Target, the SMI1/KNR4 family protein from Listeria: MSSYIWKQILHEVEKSLDDTQSCINPPASNSQIYLLEQTLNCSLPGTFKEYLLTFNGQRLVNTYPYTPFLGVHYFLSSKDIIEIWTTMNTLFNREEPLEWIEENKIKSVIWSDKWIPFTDFESQQRLILDLNPGKNGISGQIFLYHSGMDYQEIVADSFEEFSLNILKRLQEKDYATTDHIIRFNDDYI

Starting minibinder: MTLEERYLAAYKHIVYYNRDYHRRNPGDYEVPRRNLFFVDRIKRLLKAGDYDTVEELLEEAERR

Computed backbone of the complex, before any changes:
Amino acid sequence: MSSYIWKQILHEVEKSLDDTQSCINPPASNSQIYLLEQTLNCSLPGTFKEYLLTFNGQRLVNTYPYTPFLGVHYFLSSKDIIEIWTTMNTLFNREEPLEWIEENKIKSVIWSDKWIPFTDFESQQRLILDLNPGKNGISGQIFLYHSGMDYQEIVADSFEEFSLNILKRLQEKDYATTDHIIRFNDDYI
Amino acid sequence: MTLEERYLAAYKHIVYYNRDYHRRNPGDYEVPRRNLFFVDRIKRLLKAGDYDTVEELLEEAERR
């Protein structure tokens, strides 16, 4: 399911942007998925693993000021997920409460080792696969993490829903493009 | 301390500083974003091996 969705997403992006294939890593291997799960000390949702086995994030390129894929967010490889997660997990006290914030769908903590970043925007924003939601949240929900801010924003209830929303917007042409940028209207990406 | 360790300390300091700043200034996103951009620039230079520039920027950050 996720593999089919992401193949379609990549196809739609290729139709809108030149040089897409040179900016994409080869698919993740099973050994890379194993290393990722061992490092994170968790079992990832099957849909997220299928996604990495189809699209293992973007290749770092220095030719443009933007990613050629989706807006300002850089999609992380399994290696980059490990790097960013390890950095955040090392720097911040896990589950340190933000006592002035009432918990709802997302835990009111500075960081959780069950928050799995899969995009990055200049260390400011990251999309998170949330495997430890707040009392009113859903395990596997997607939220937009704002570094150094007291608010975080729910994006989808699952990685599959997130992926389908991306595909639908690409198919409906609900975006603008200039040169190597796809920008969704009114979007968190 | 290594340059990487100094960078990580600077990033951690900025995250806590920005969180406190945002509580006091909830409508101001520019200062927090500028601070994060500064330390992200240090990260990119460190990965590029431009250690002299990293040293200068870290010294500036640590003087604050």
């Amino acid at each position: 399911m996720s593999s089919y969705i992401w193949k379609q997403i990549l196809h739609e992006v290729e139709k809108s942007l030149d040089d897409t294939q040179s900016c994409i890593n080869p698919p993740a291997s099973n050994s890379q998925i194993y290393l990722l799960e061992q490092t994170l000390n968790c079992s990832l949702p099957g849909t997220f693993k299928e996604y990495l086995l189809t699209f293992n994030g973007q290749r770092l390129v220095n030719t443009y000021p933007y990613t050629p894929f989706l807006g300002v967010h850089y999609f992380l490889s399994s290696k980059d997920i490990i790097e960013i997660w390890t950095t955040m997990n090392t720097l911040f006290n896990r589950e340190e409460p933000l006592e002035w914030i009432e918990e709802n769908k997302i835990k009111s903590v500075i960081w959780s080792d069950k928050w799995i970043p899969f995009t990055d925007f200049e260390s400011q924003q990251r999309l998170i696969l949330d495997l430890n939601p707040g009392k009113n949240g859903i395990s596997g929900q997607i939220f937009l993490y704002h570094s150094g801010m007291d608010y975080q924003e729910i994006v989808a209830d699952s990685f599959e829903e997130f992926s389908l929303n991306i595909l639908k917007r690409l198919q409906e042409k609900d975006y603008a493009t200039t040169d190597h940028i796809i920008r969704f209207n009114d979007d968190y990406i | 301390m290594t340059l990487e360790e100094r960078y990580l300390a600077a990033y951690k300091h900025i995250v806590y500083y920005n969180r406190d700043y945002h509580r006091r200034n909830p409508g101001d996103y520019e200062v927090p974003r500028r601070n994060l951009f500064f330390v992200d620039r240090i990260k990119r230079l460190l990965k590029a091996g431009d250690y002299d520039t990293v040293e200068e920027l870290l010294e500036e950050a640590e003087r604050r």

Every structure and binding effect described here is a computational prediction, not a measurement.

## Variant 1

Problem: True or false: with R19K, the binder no longer binds as well as the starting design.

Solution: False; predicted binding is about the same. Lysine keeps arginine's salt bridge to target D150 and hydrogen bonds to the target backbone, while packing shifts from target L98 and D150 to I110 and G148. Either positive side chain seems to serve. The start remains the working design.

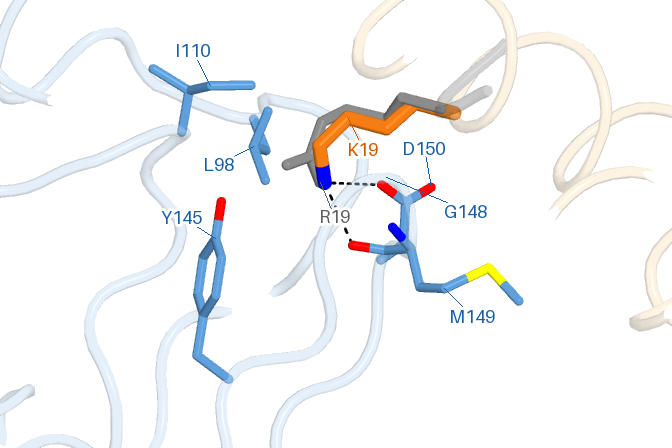
R19K near target L98, I110 and D150, with the old side chain gray, the new one orange and target residues blue. These views use one predicted model apiece and draw its polar contacts as dashes; the discussion ignores those that don't recur across predictions.

## Variant 2

Problem: Does binding get worse or better with Y7F, R33V and K43R?

Solution: Most likely neither, by prediction. Binder position 7 makes no lasting contact either way, and V33 still meets target Q124. R43 adds a salt bridge to target D120, perhaps offset by binder Y11 losing target F92 and S147. None is kept.

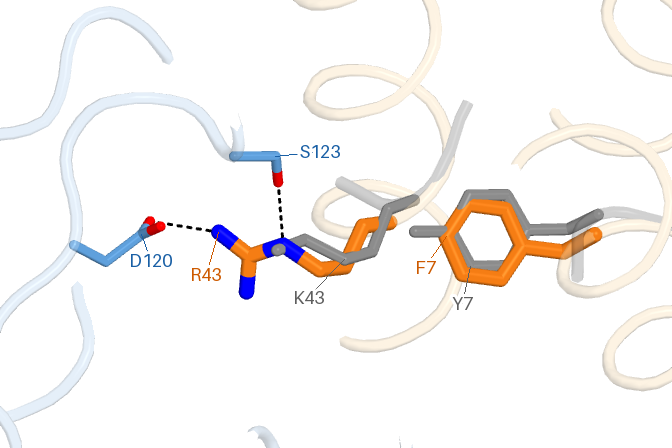
K43R and Y7F, with target D120 and S123.

## Variant 3

Problem: Would the binder bind better or worse after Y16R and F37V?

Solution: Worse, the prediction says. Binder Y16 lay against target F92 and I110 and hydrogen-bonded to E96, while binder F37 met target E122. The variant cannot be placed reliably, and this result does not separate the swaps. Both are dropped.

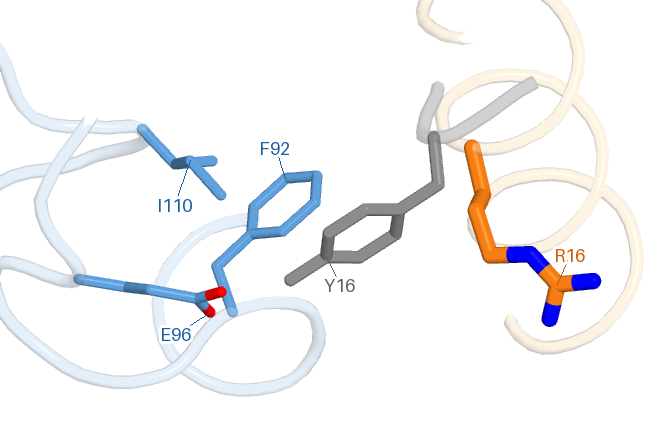
Y16R, with target F92, E96 and I110.

## Variant 4

Problem: Identify the impact of L36F on binding strength.

Solution: Predicted strength increases. On the binder's second helix, phenylalanine covers target Q124 and S147 as leucine did, and its broader ring may fit them more closely. Binder Y11 also gains contact with target S123. L36F enters the working design.

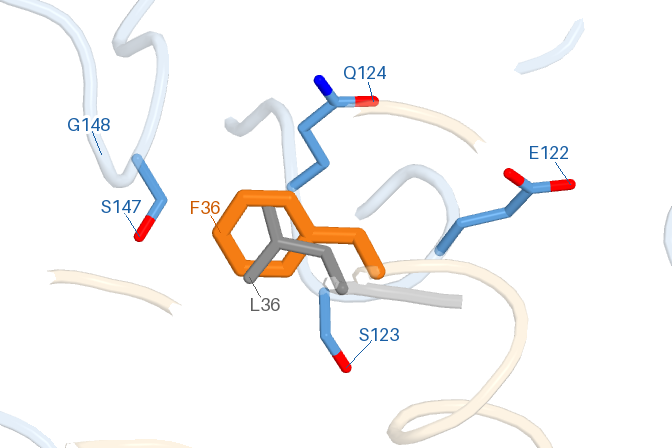
L36F, with target S123, Q124 and S147.

## Variant 5

Problem: True or false: with K43T, the binder binds less well than the working design.

Solution: True; predicted binding is far weaker. Lysine sat near the like-charged target R126, whereas threonine only grazes target S123, and binder Y11 loses target S123 and S147. Length or positive charge may matter, though these contacts do not explain so large a fall. K43 stays.

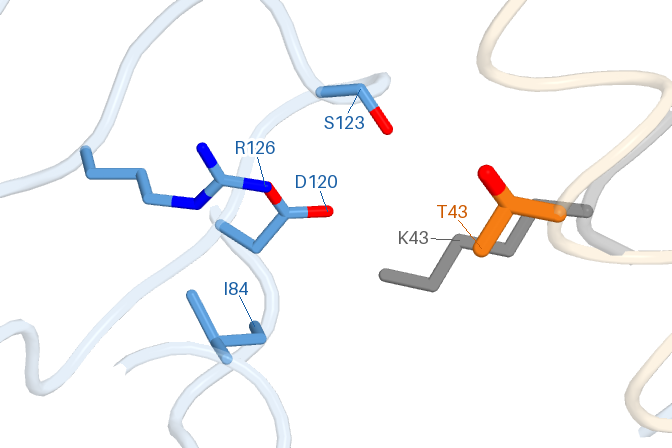
K43T, with target D120, S123 and R126.

## Variant 6

Problem: Can you tell whether L8Y, F36H and K43Y make binding worse or better?

Solution: Far worse, by prediction. Y8 adds target T87 to its L91 contact, H36 hydrogen-bonds to the target S123 backbone, and Y43 bonds to target E83. These gains do not explain the result; losing the charge at binder 43 or the nonpolar ring at 36 might. All are dropped.

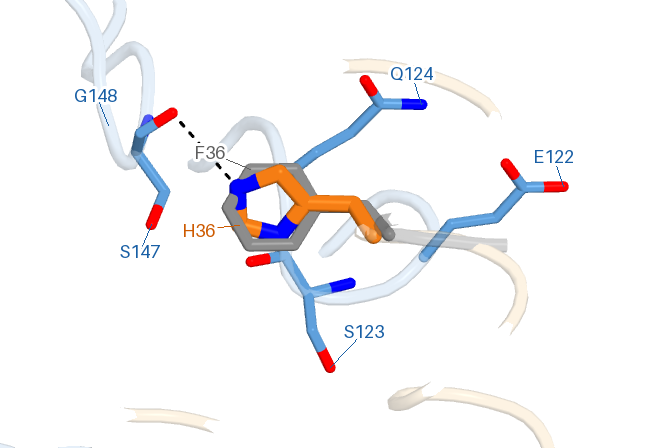
F36H, with target S123, Q124 and S147.

## Variant 7

Problem: Would binding be better or worse after Y11L?

Solution: Neither; it is predicted to be similar. On the first helix, leucine still touches target L91 but gives up tyrosine's hydrogen bonds to target S123, R126 and S147. Those bonds apparently add little overall. The working design keeps Y11.

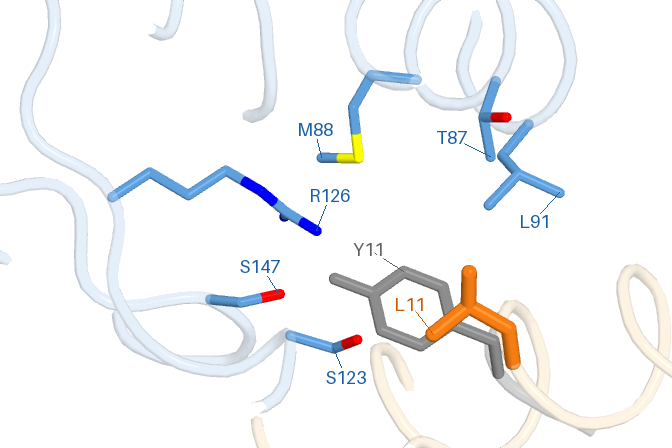
Y11L, with target L91, S123, R126 and S147.

## Variant 8

Problem: Identify the impact of V15T, F36H and R44Y.

Solution: Computed binding strength decreases. T15 and H36 keep their packing and each add a hydrogen bond to target S147, while Y44 reaches target Y66 as well as Y64. The new bonds may not repay the cost of burying polar groups, but no swap is isolated. None is kept.

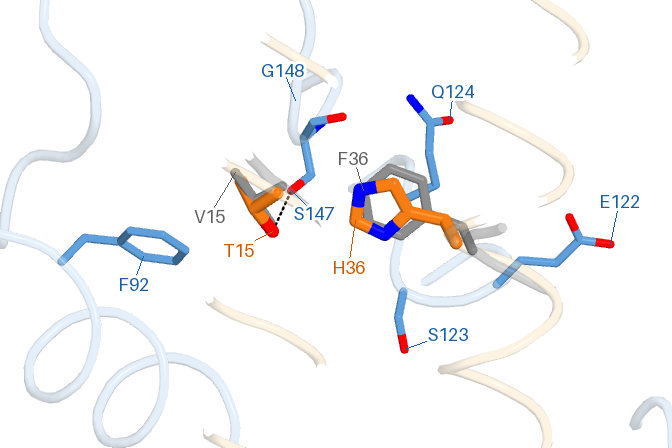
F36H and V15T, with target F92, Q124 and S147.

## Variant 9

Problem: True or false: Y16R alone weakens binding.

Solution: True; predicted binding is much weaker. Tyrosine rested on target F92 and I110, and with arginine no dependable bound arrangement emerges. A long, positive side chain may be unwelcome between that nonpolar patch and the binder's own K12 and R19. The swap is dropped.

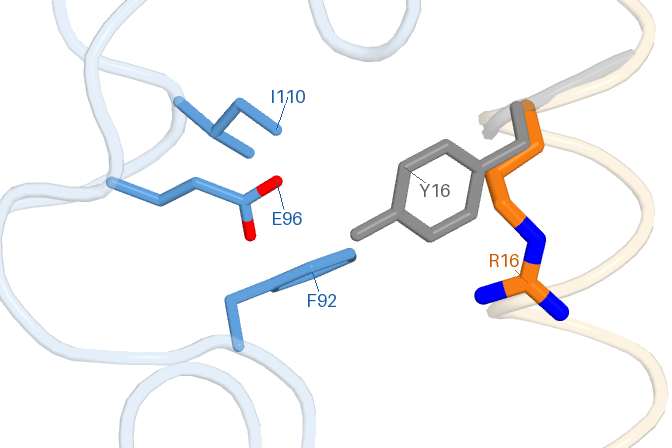
Y16R laid onto the earlier design's pose, with target F92, E96 and I110.

## Variant 10

Problem: Does binding get worse or better with Y16M and F36M?

Solution: Better, according to the prediction. M16 keeps target F92 but loses I110, while M36 adds target S123 to Q124 and S147. Flexible methionine may follow this surface better than a ring, though the credit cannot be divided. Both join the working design.

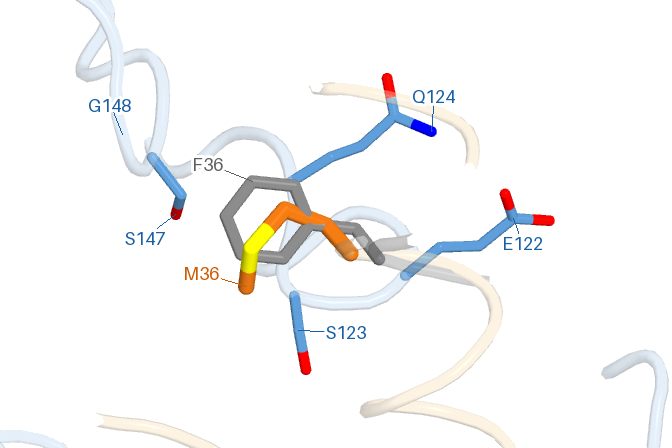
F36M, with target S123, Q124 and S147.

## Variant 11

Problem: Would the binder bind better or worse after P32L?

Solution: Better, as modelled. Both residues lie against target M149, but leucine offers more nonpolar surface and may steady the second helix. Binder R23 also gains a salt bridge to target D150. P32L is carried forward.

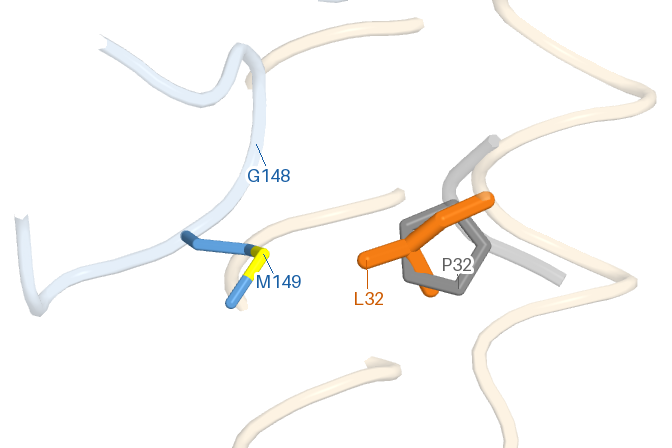
P32L, with target G148 and M149.

## Variant 12

Problem: Identify the impact of R23Q on binding strength.

Solution: Predicted strength decreases. Arginine, on the first helix, leaned on target W100 and paired with the charge of target D150. Glutamine offers only a hydrogen bond to D150, suggesting that reach and charge are useful here. R23 stays.

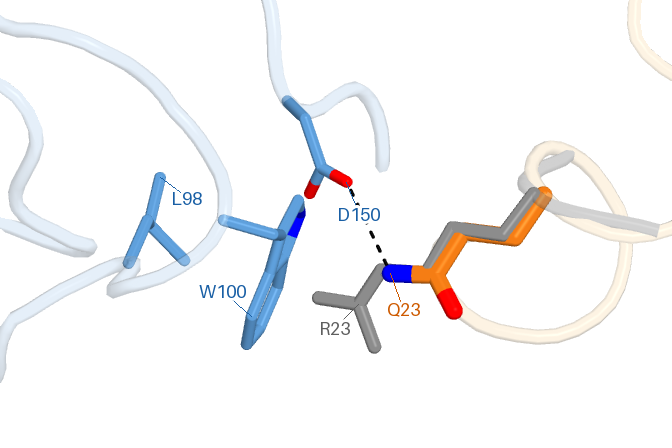
R23Q, with target W100 and D150.

## Variant 13

Problem: True or false: with V15L, M16E and K47H, binding falls below that of the working design.

Solution: False; it is predicted to improve. L15 keeps target F92 and extends to S147, while E16 leaves F92 and has no stable partner. H47 replaces a salt bridge to target E83 with a hydrogen bond and loses target N62. Leucine's fuller packing is a plausible but unisolated cause. All three are kept.

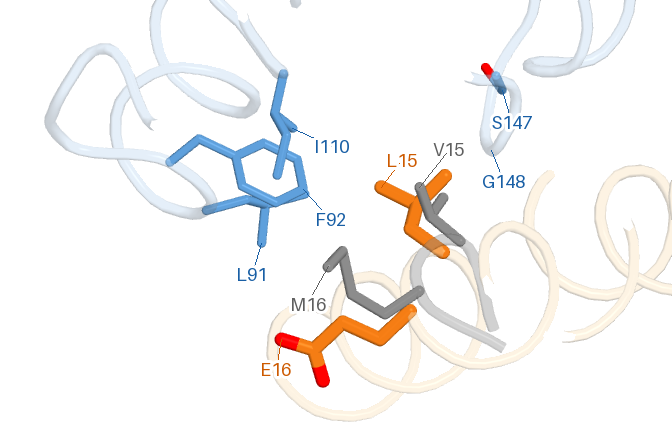
V15L and M16E, with target F92, I110 and S147.

## Variant 14

Problem: Can you tell whether K12R, R23Y and L32A make binding worse or better?

Solution: Much worse, by prediction. R12 adds a hydrogen bond to the target T90 backbone. Y23 keeps target W100 but forfeits the D150 salt bridge, A32 offers target M149 less surface, and binder R19 loses target G148. The weakened grip on this loop probably outweighs the gains. All are dropped.

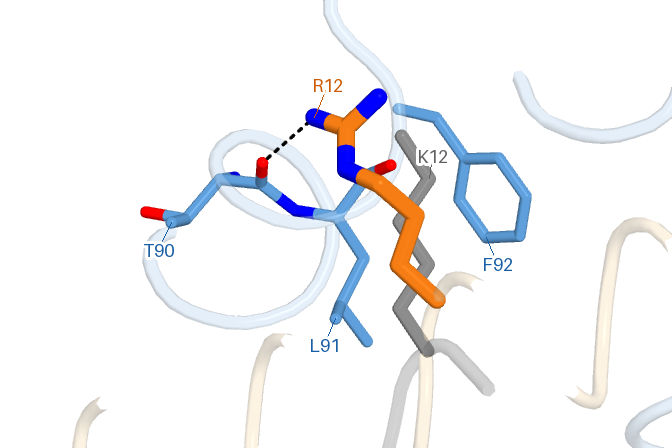
K12R, with target T90, L91 and F92.

## Variant 15

Problem: Would binding be better or worse after L8H, R19G and R44Y?

Solution: Far worse, as computed, with no trustworthy placement. L8 covered target L91, R19 held target G148 through D150, and R44 hydrogen-bonded to target Y64 and Y66. Glycine removes a salt bridge and may loosen the helix, but any of the swaps could contribute. None is kept.

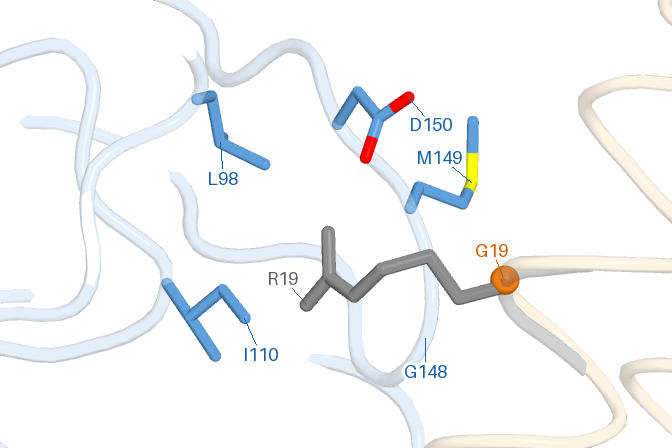
R19G laid onto the earlier design's pose, with target G148, M149 and D150.

## Variant 16

Problem: Identify the impact of L15F.

Solution: Expected binding strength decreases. The ring touches target I110, Y145 and G148 in addition to F92 and S147, yet binder R19 loses its hydrogen bond to the target M149 backbone, and binder R23 its packing against target D150. The bulk may crowd this loop. L15 stays.

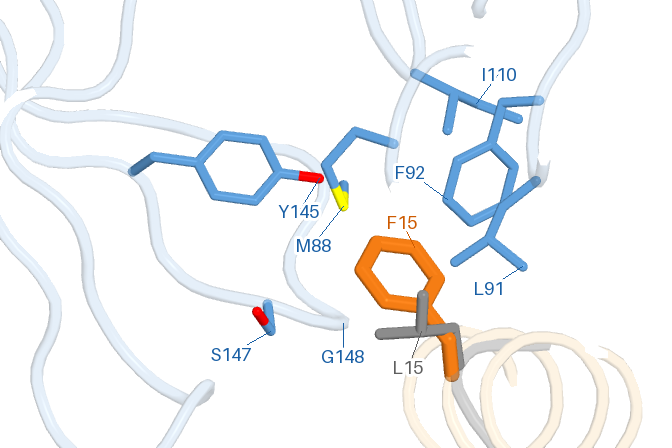
L15F, with target F92, I110, Y145, S147 and G148.

## What this target wants

The best design is variant 13, which carries V15L, Y16E, P32L, L36M and K47H and is predicted to bind far better than the start.

Final sequence: MTLEERYLAAYKHILEYNRDYHRRNPGDYEVLRRNMFFVDRIKRLLHAGDYDTVEELLEEAERR

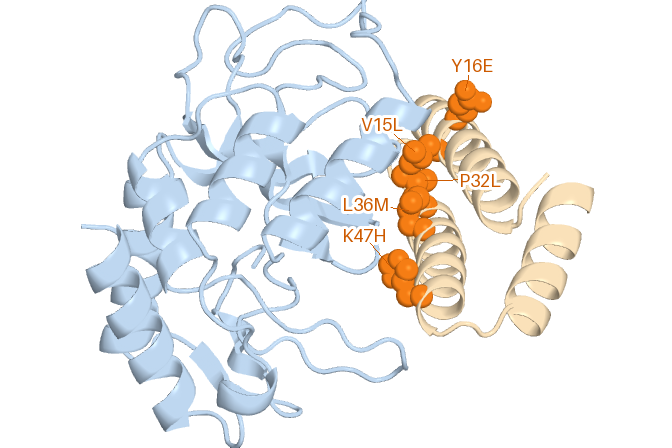
The final complex, with the target pale blue, the binder pale orange and side chains that differ from the start as orange spheres.

The predictions favor medium-sized nonpolar side chains at binder 15, against target F92, and at binder 32, against target M149. At binder 36 they favor methionine or phenylalanine over target Q124 and S147. Binder L8 and Y11 cover target L91, with leucine also tolerated at 11.

They also favor long, positive side chains at binder 19 and 23, facing target D150, and at binder 43, near target D120. In the final model, binder D40 and R44 extend the interface with hydrogen bonds to target Y64.

The predictions discourage arginine at binder 16, phenylalanine at 15, glutamine at 23 and threonine at 43. Histidine at 36 and glycine at 19 are suspect too, though seen only alongside other swaps. Extra contacts alone do not ensure better predicted binding, so it seems wise to avoid trading these nonpolar and charged anchors for them.